Mutations in an antibody Fv designed against a FeoA family protein

The target was a FeoA family protein from Methanomicrobiaceae: MIILEKKLSELEYGERGIVHDIPCCEHILNCLGIRPGKSVKMVTKQPIKGPVVVIVNEIEVAVDYEIAEKLKIKTE

The starting Fv, numbered sequentially along each chain, was: VH: QVQLQESGPELVKPGASVKISCKASGYTFTNSYMSWVKQSNGKSLEWIGIIYAGTGKANYNQKFKGKATLTVDQASSTAYMQLNSLTSEDSAVYYCVRQEVMQLQRPYWGQGTTLTVSS VL: DIVLTQSPSSIYASLGERVTLTCKASQDVYEALNWFQQKPGKSPKTLIYRADKLMDGVPSRFSGGGSGQDYSLTISSLEFEDIGIYYCLQSLGDALTFGGGTRLEIK

The two are predicted to dock like this:
Amino acid sequence: MIILEKKLSELEYGERGIVHDIPCCEHILNCLGIRPGKSVKMVTKQPIKGPVVVIVNEIEVAVDYEIAEKLKIKTE
Amino acid sequence: QVQLQESGPELVKPGASVKISCKASGYTFTNSYMSWVKQSNGKSLEWIGIIYAGTGKANYNQKFKGKATLTVDQASSTAYMQLNSLTSEDSAVYYCVRQEVMQLQRPYWGQGTTLTVSS
Amino acid sequence: DIVLTQSPSSIYASLGERVTLTCKASQDVYEALNWFQQKPGKSPKTLIYRADKLMDGVPSRFSGGGSGQDYSLTISSLEFEDIGIYYCLQSLGDALTFGGGTRLEIK
């Protein structure tokens, strides 16, 4: 098993990972249910560096691209 | 209740410019995308470009770079497309298409703007 | 560019018949595949989004399906009002691309 760290914005479509580090925007991310240890799945990346849509806690949420570039995700 | 109201038909001379509007209602304008599509002869569909209403950033089909310019006015929830240096080949129906973020860019169509370029 | 190949180009069917249209993408579009109907002289009307989701107000005789590169639209029982041209459209990336259309006629 290889564990890689990617930005949330770097996940491939359908790729899953575990939130490792939240270096900013903790209040906003907590409201979306995004915390260290949570599983996320990439749904789609929006055109023109728009929001990244992911599944967290079985719901789809949109994360601003700028925040998605800062979230560290552990992948296999 | 998403509604996209395009500006009315245009009859223009070759060499002129035109600005087509698309006024949006029933959703949060700044959280969505707007594409523009050209339909020629009631059949041929061509994507012109896309703009994110939240930032005003746009990307274009290479064929329409220099021909089309996309803008938005967030205050009035209106997207615009300007077409320059018009020729008879620009005669077509032009649609704005809202692409919803959360449903894999679910498309909603405007009613269309007929552009006729004639001498 | 993602190419969408739509078939058949024309369908000639009787009222009440089951009709199926197909759309093949040149690459996986991850269910970002939509179907719209255009009647003569009218604007397009989205019928199906996200491969299999029915737009509000669209009759339940319409259904969509598929995944990956292969998608379909089915009309379970053809009605006179269904005459028109049907297109698939992919919305995965920046650029929208379109199938060539399927003309539906009633004999």

Every structure and binding effect described here was computed, not measured.

Step 1 made heavy L104I and light G93R in the starting design, the first template. Heavy L104 had rested against target T44, and light G93 had grazed target P47. The model reported greatly impaired binding. The variant could not be placed reliably, leaving open whether the branched isoleucine or the bulky arginine was responsible.

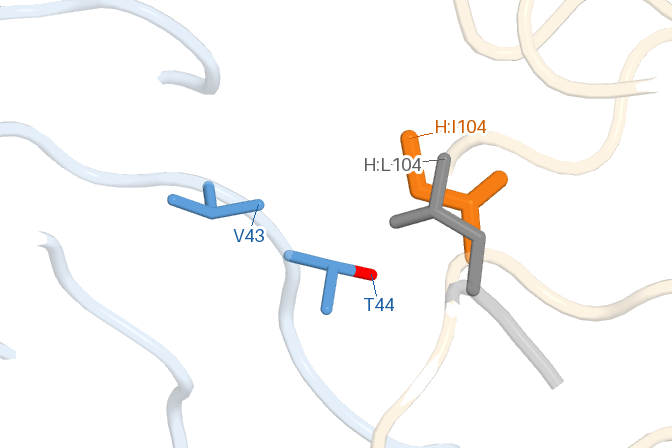
Heavy L104I beside target V43 and T44, with the old side chain gray, the new one orange and target residues blue. The close-ups each come from a single predicted structure, whose polar contacts are dashed; the text follows the consensus of the predictions, so the two can differ.

Step 2 combined heavy P107M and light Y30G. Heavy P107 had made no lasting contact, while light Y30 had lain against target Y13. Relative to the template, this was predicted to be a much poorer binder. No dependable structure emerged, but glycine presumably gave up the aromatic packing with target Y13.

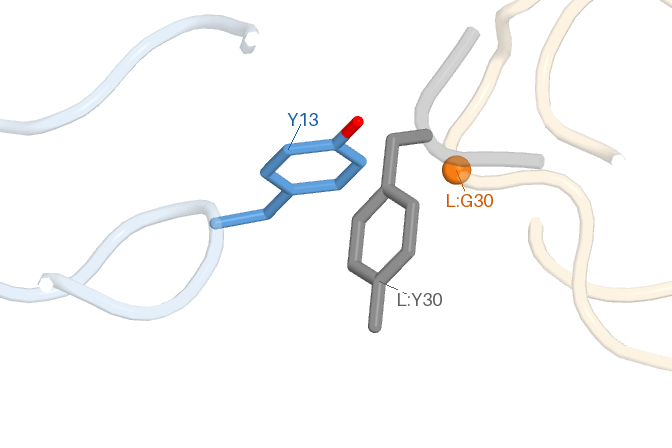
Light Y30G near target Y13, with the variant overlaid on the template's pose.

Step 3 introduced heavy I50V and K57N. Heavy I50 had contacted target P47 and I48, and heavy K57 had just reached I48. The predicted complex was tighter, and this variant became the template. Heavy V50 kept only the I48 contact, and heavy N57 stayed peripheral. Heavy Y33 traded its packing and hydrogen bond at target P47 for contacts with I48 and G50, heavy Y52 also met I48, and heavy V101 left target Q46. The smaller valine may have let this target loop settle against the tyrosines, though neither mutation was tested alone.

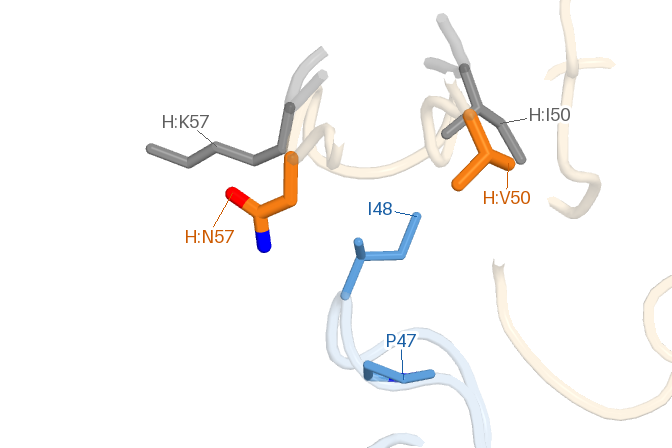
Heavy I50V and K57N with target P47 and I48.

Step 4 paired heavy V101W with light Y30I. In the template, heavy V101 had touched target P51, and light Y30 had touched target Y13. When both were applied, modelled binding went down sharply. The new contacts were uncertain. Tryptophan may have crowded the site, or isoleucine may have been a poor substitute for an aromatic ring.

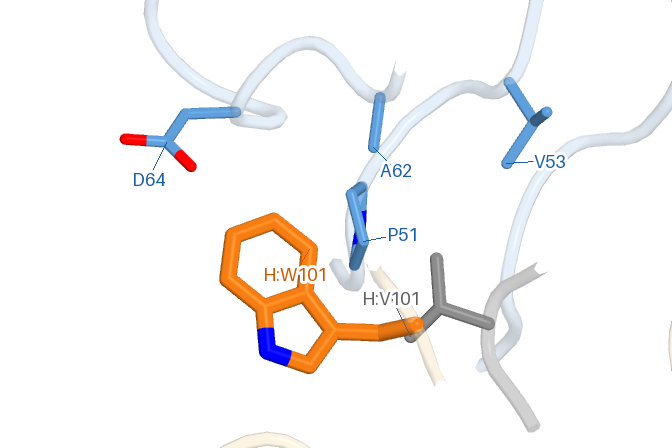
Heavy V101W among target P51, V53, A62 and D64.

Step 5 tried heavy I51P and L104F. Both old residues had made only glancing contacts, heavy I51 with target I48 and heavy L104 with target V43 and T44. The substitutions greatly reduced predicted affinity and gave no trustworthy binding mode. Proline lacks a backbone NH and could have disturbed the strand leading into CDR-H2, while phenylalanine may have fitted less well than leucine.

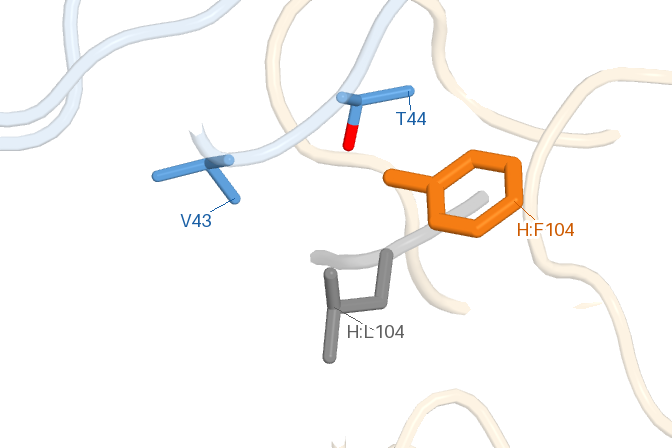
Heavy L104F near target V43 and T44, overlaid on the template's pose.

Step 6 changed CDR-L3 with light L92F and D94T. Light L92 had sat against target Y13, and light D94 against target P47. With these mutations, computed affinity fell steeply. The complex was too uncertain to show why, though a rigid ring may not have fitted where leucine did.

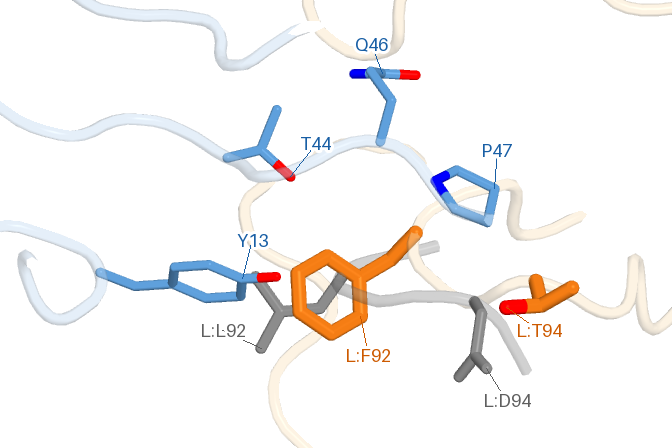
Light L92F and D94T with target Y13, T44, Q46 and P47.

Step 7 made heavy L104V and light L92D. The heavy leucine had brushed target V43 and T44, and the light one had leaned on target Y13. The model indicated severely impaired binding, with no reliable placement. A carboxylate probably suited that aromatic neighbor poorly, and valine also shortened the reach of heavy position 104.

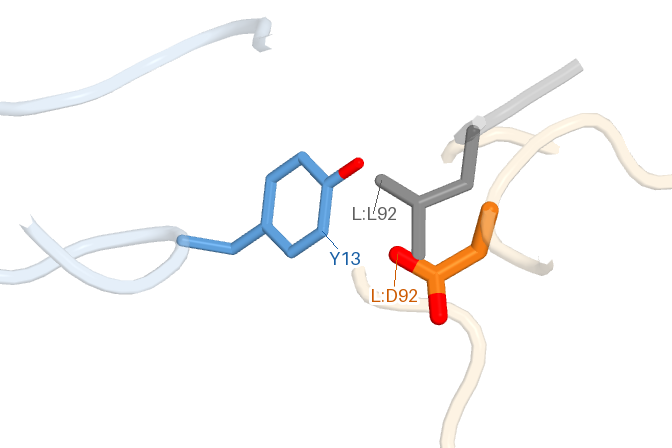
Light L92D beside target Y13, overlaid on the template's pose.

Step 8 combined heavy N57M and light D94Y. Heavy N57 had skimmed target I48, and light D94 had contacted target P47. Compared with the template, the variant was a far poorer binder in the prediction. Methionine reached target K49 and tyrosine stayed on P47, while heavy Y33 gained a hydrogen bond to target Q46 and light R50 a salt bridge to target E60. However, heavy Q105 and light G93 both lost their hydrogen bonds to Q46, suggesting that the original arrangement around this glutamine was worth more than the gains.

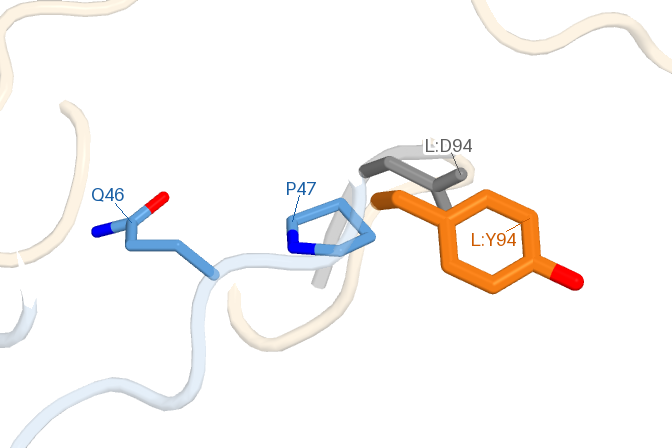
Light D94Y next to target Q46 and P47.

Step 9 introduced heavy N31F and I51L. Heavy N31 had been in faint contact with target P51, as had heavy I51 with target I48. The modelled complex was tighter than the template's, and both mutations were carried forward. Heavy F31 lay against target P51 and A62, whereas heavy L51 remained marginal. Covering that small nonpolar patch with a ring was the likelier explanation, although the two effects were not separated.

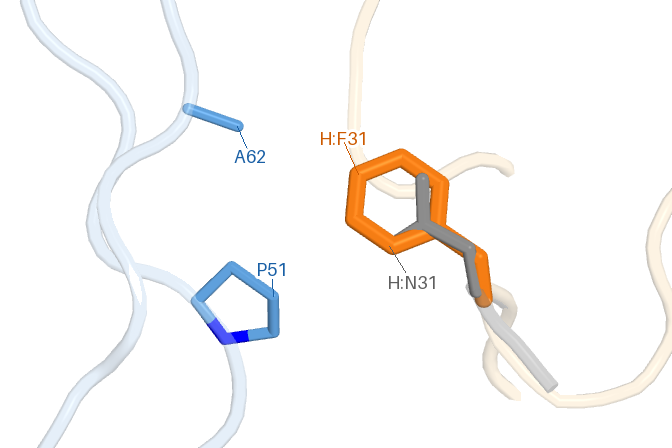
Heavy N31F with target P51 and A62.

Step 10 paired heavy Y33W with light D94G. Heavy Y33 had spanned target Q46, I48 and G50, and light D94 had met target P47. Once these were applied, predicted binding went down. Tryptophan added target P51, the glycine backbone hydrogen-bonded to target Q46, and light Y30 bonded to the backbone of target Y13. Yet heavy V50 and Y52 came off target I48, and heavy Q105 lost its packing against Q46. The larger ring may have won its contact at its neighbors' expense.

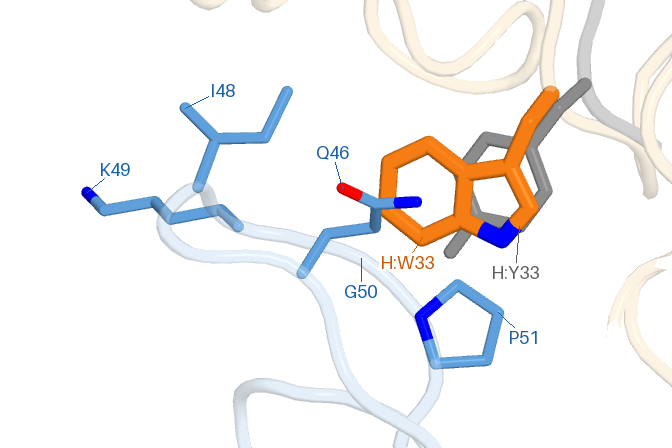
Heavy Y33W along target Q46, I48, K49, G50 and P51.

Step 11 tried heavy Y52E and N57S. Heavy Y52 had covered target I48, G50 and P51, while heavy N57 had only grazed I48. The substitutions strongly reduced expected affinity. Both new residues scarcely reached I48. Heavy Y33 and V50 picked up target P47, but Y33 left I48, and heavy F31 lost target P51 and A62. Replacing a broad ring with a charged group probably removed support for the surrounding nonpolar packing.

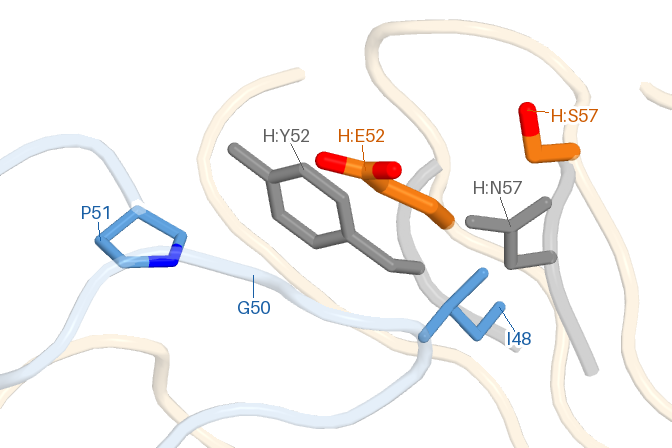
Heavy Y52E and N57S with target I48, G50 and P51.

Step 12 made heavy M102V and light G93R. Heavy M102 had stretched across target V53, E60 and V61, and the light G93 backbone had hydrogen-bonded to target Q46. With this pair, predicted affinity fell a long way. Valine kept only V53, and arginine lay against target Y13 without the Q46 bond. Either the shorter reach or the missing bond could have accounted for the drop.

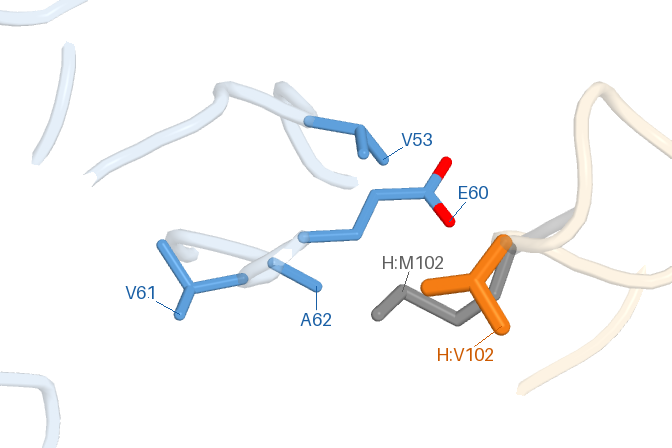
Heavy M102V facing target V53, E60, V61 and A62.

Step 13 combined heavy N57K, which restored the starting lysine, with heavy M102L. Heavy N57 had been at the edge of target I48, and heavy M102 on the target strand residues V53, E60 and V61. The model returned heavily impaired binding. Lysine gained packing against I48, but leucine held only V53, and heavy L104 lost target V43. Since valine had shed the same strand contacts, methionine's long, unbranched shape seemed to matter beyond its hydrophobicity.

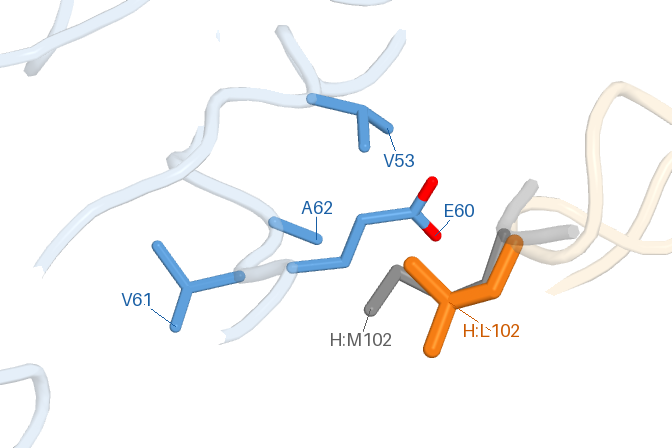
Heavy M102L facing target V53, E60, V61 and A62.

Step 14 introduced heavy Y52W and light G93D. Heavy Y52 had rested on target I48, G50 and P51, and light G93 had bonded through its backbone to target Q46. Relative to the template, the result was a much poorer predicted binder, and its contacts could not be established. Tryptophan may have been too large, or aspartate may have disfavored a backbone shape open to glycine.

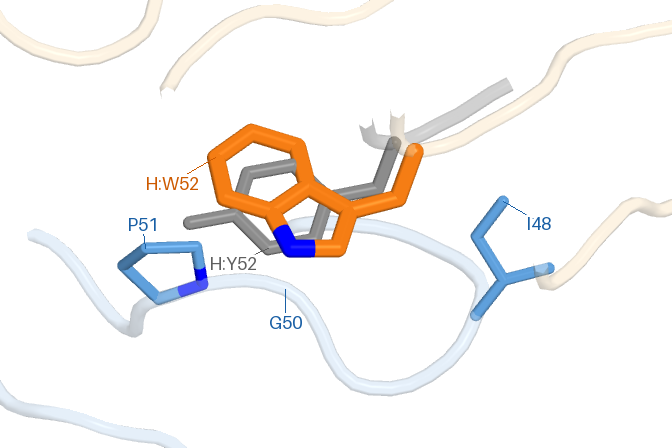
Heavy Y52W near target I48, G50 and P51.

Step 15 paired heavy Y33K with light G93E. Heavy Y33 had lain along target Q46, I48 and G50, and light G93 had supplied its backbone bond to Q46. The complex was predicted to be far looser, with no well-defined arrangement. Lysine probably could not replace the flat tyrosine ring, and losing glycine may again have strained CDR-L3.

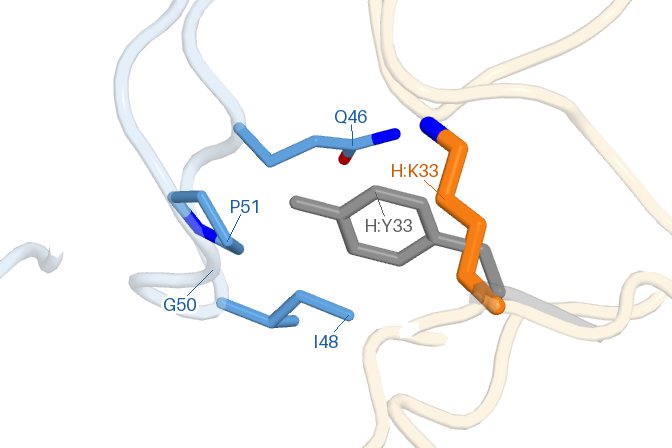
Heavy Y33K with target Q46, I48, G50 and P51, overlaid on the template's pose.

The best design was the template from step 9, carrying heavy N31F, I50V, I51L and K57N. It was predicted to bind far better than the start, with moderate confidence in its interface. Its sequence was: VH: QVQLQESGPELVKPGASVKISCKASGYTFTFSYMSWVKQSNGKSLEWIGVLYAGTGNANYNQKFKGKATLTVDQASSTAYMQLNSLTSEDSAVYYCVRQEVMQLQRPYWGQGTTLTVSS VL: DIVLTQSPSSIYASLGERVTLTCKASQDVYEALNWFQQKPGKSPKTLIYRADKLMDGVPSRFSGGGSGQDYSLTISSLEFEDIGIYYCLQSLGDALTFGGGTRLEIK

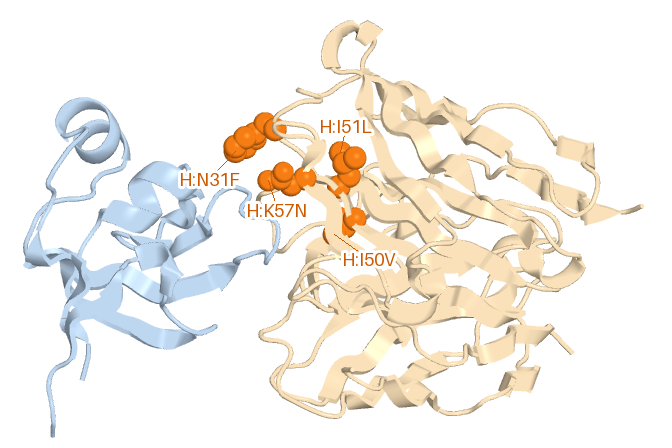
The whole final complex, with the target pale blue, the binder pale orange and side chains that differ from the start as orange spheres.

Overall, the predictions favored aromatic and nonpolar cover for the target loop from Q46 to P51: tyrosines at heavy 33 and 52, phenylalanine at heavy 31, and compact valines at heavy 50 and 101. They also favored heavy Q105 and light G93 as hydrogen-bond partners for target Q46, a flexible methionine at heavy 102 across target V53, E60 and V61, and light Y30 and L92 against target Y13. Every variant that replaced heavy L104, beside target V43, or light D94, on target P47, fared worse.

The predictions argued against charge at heavy 33, heavy 52 or light 92, tryptophan at heavy 33, 52 or 101, branched residues at heavy 102, and charged side chains in place of light G93. New contacts did not compensate when existing ones to target Q46 or I48 were disrupted in steps 8 and 10. Because the mutations always came in pairs, these single-position preferences remained inferences.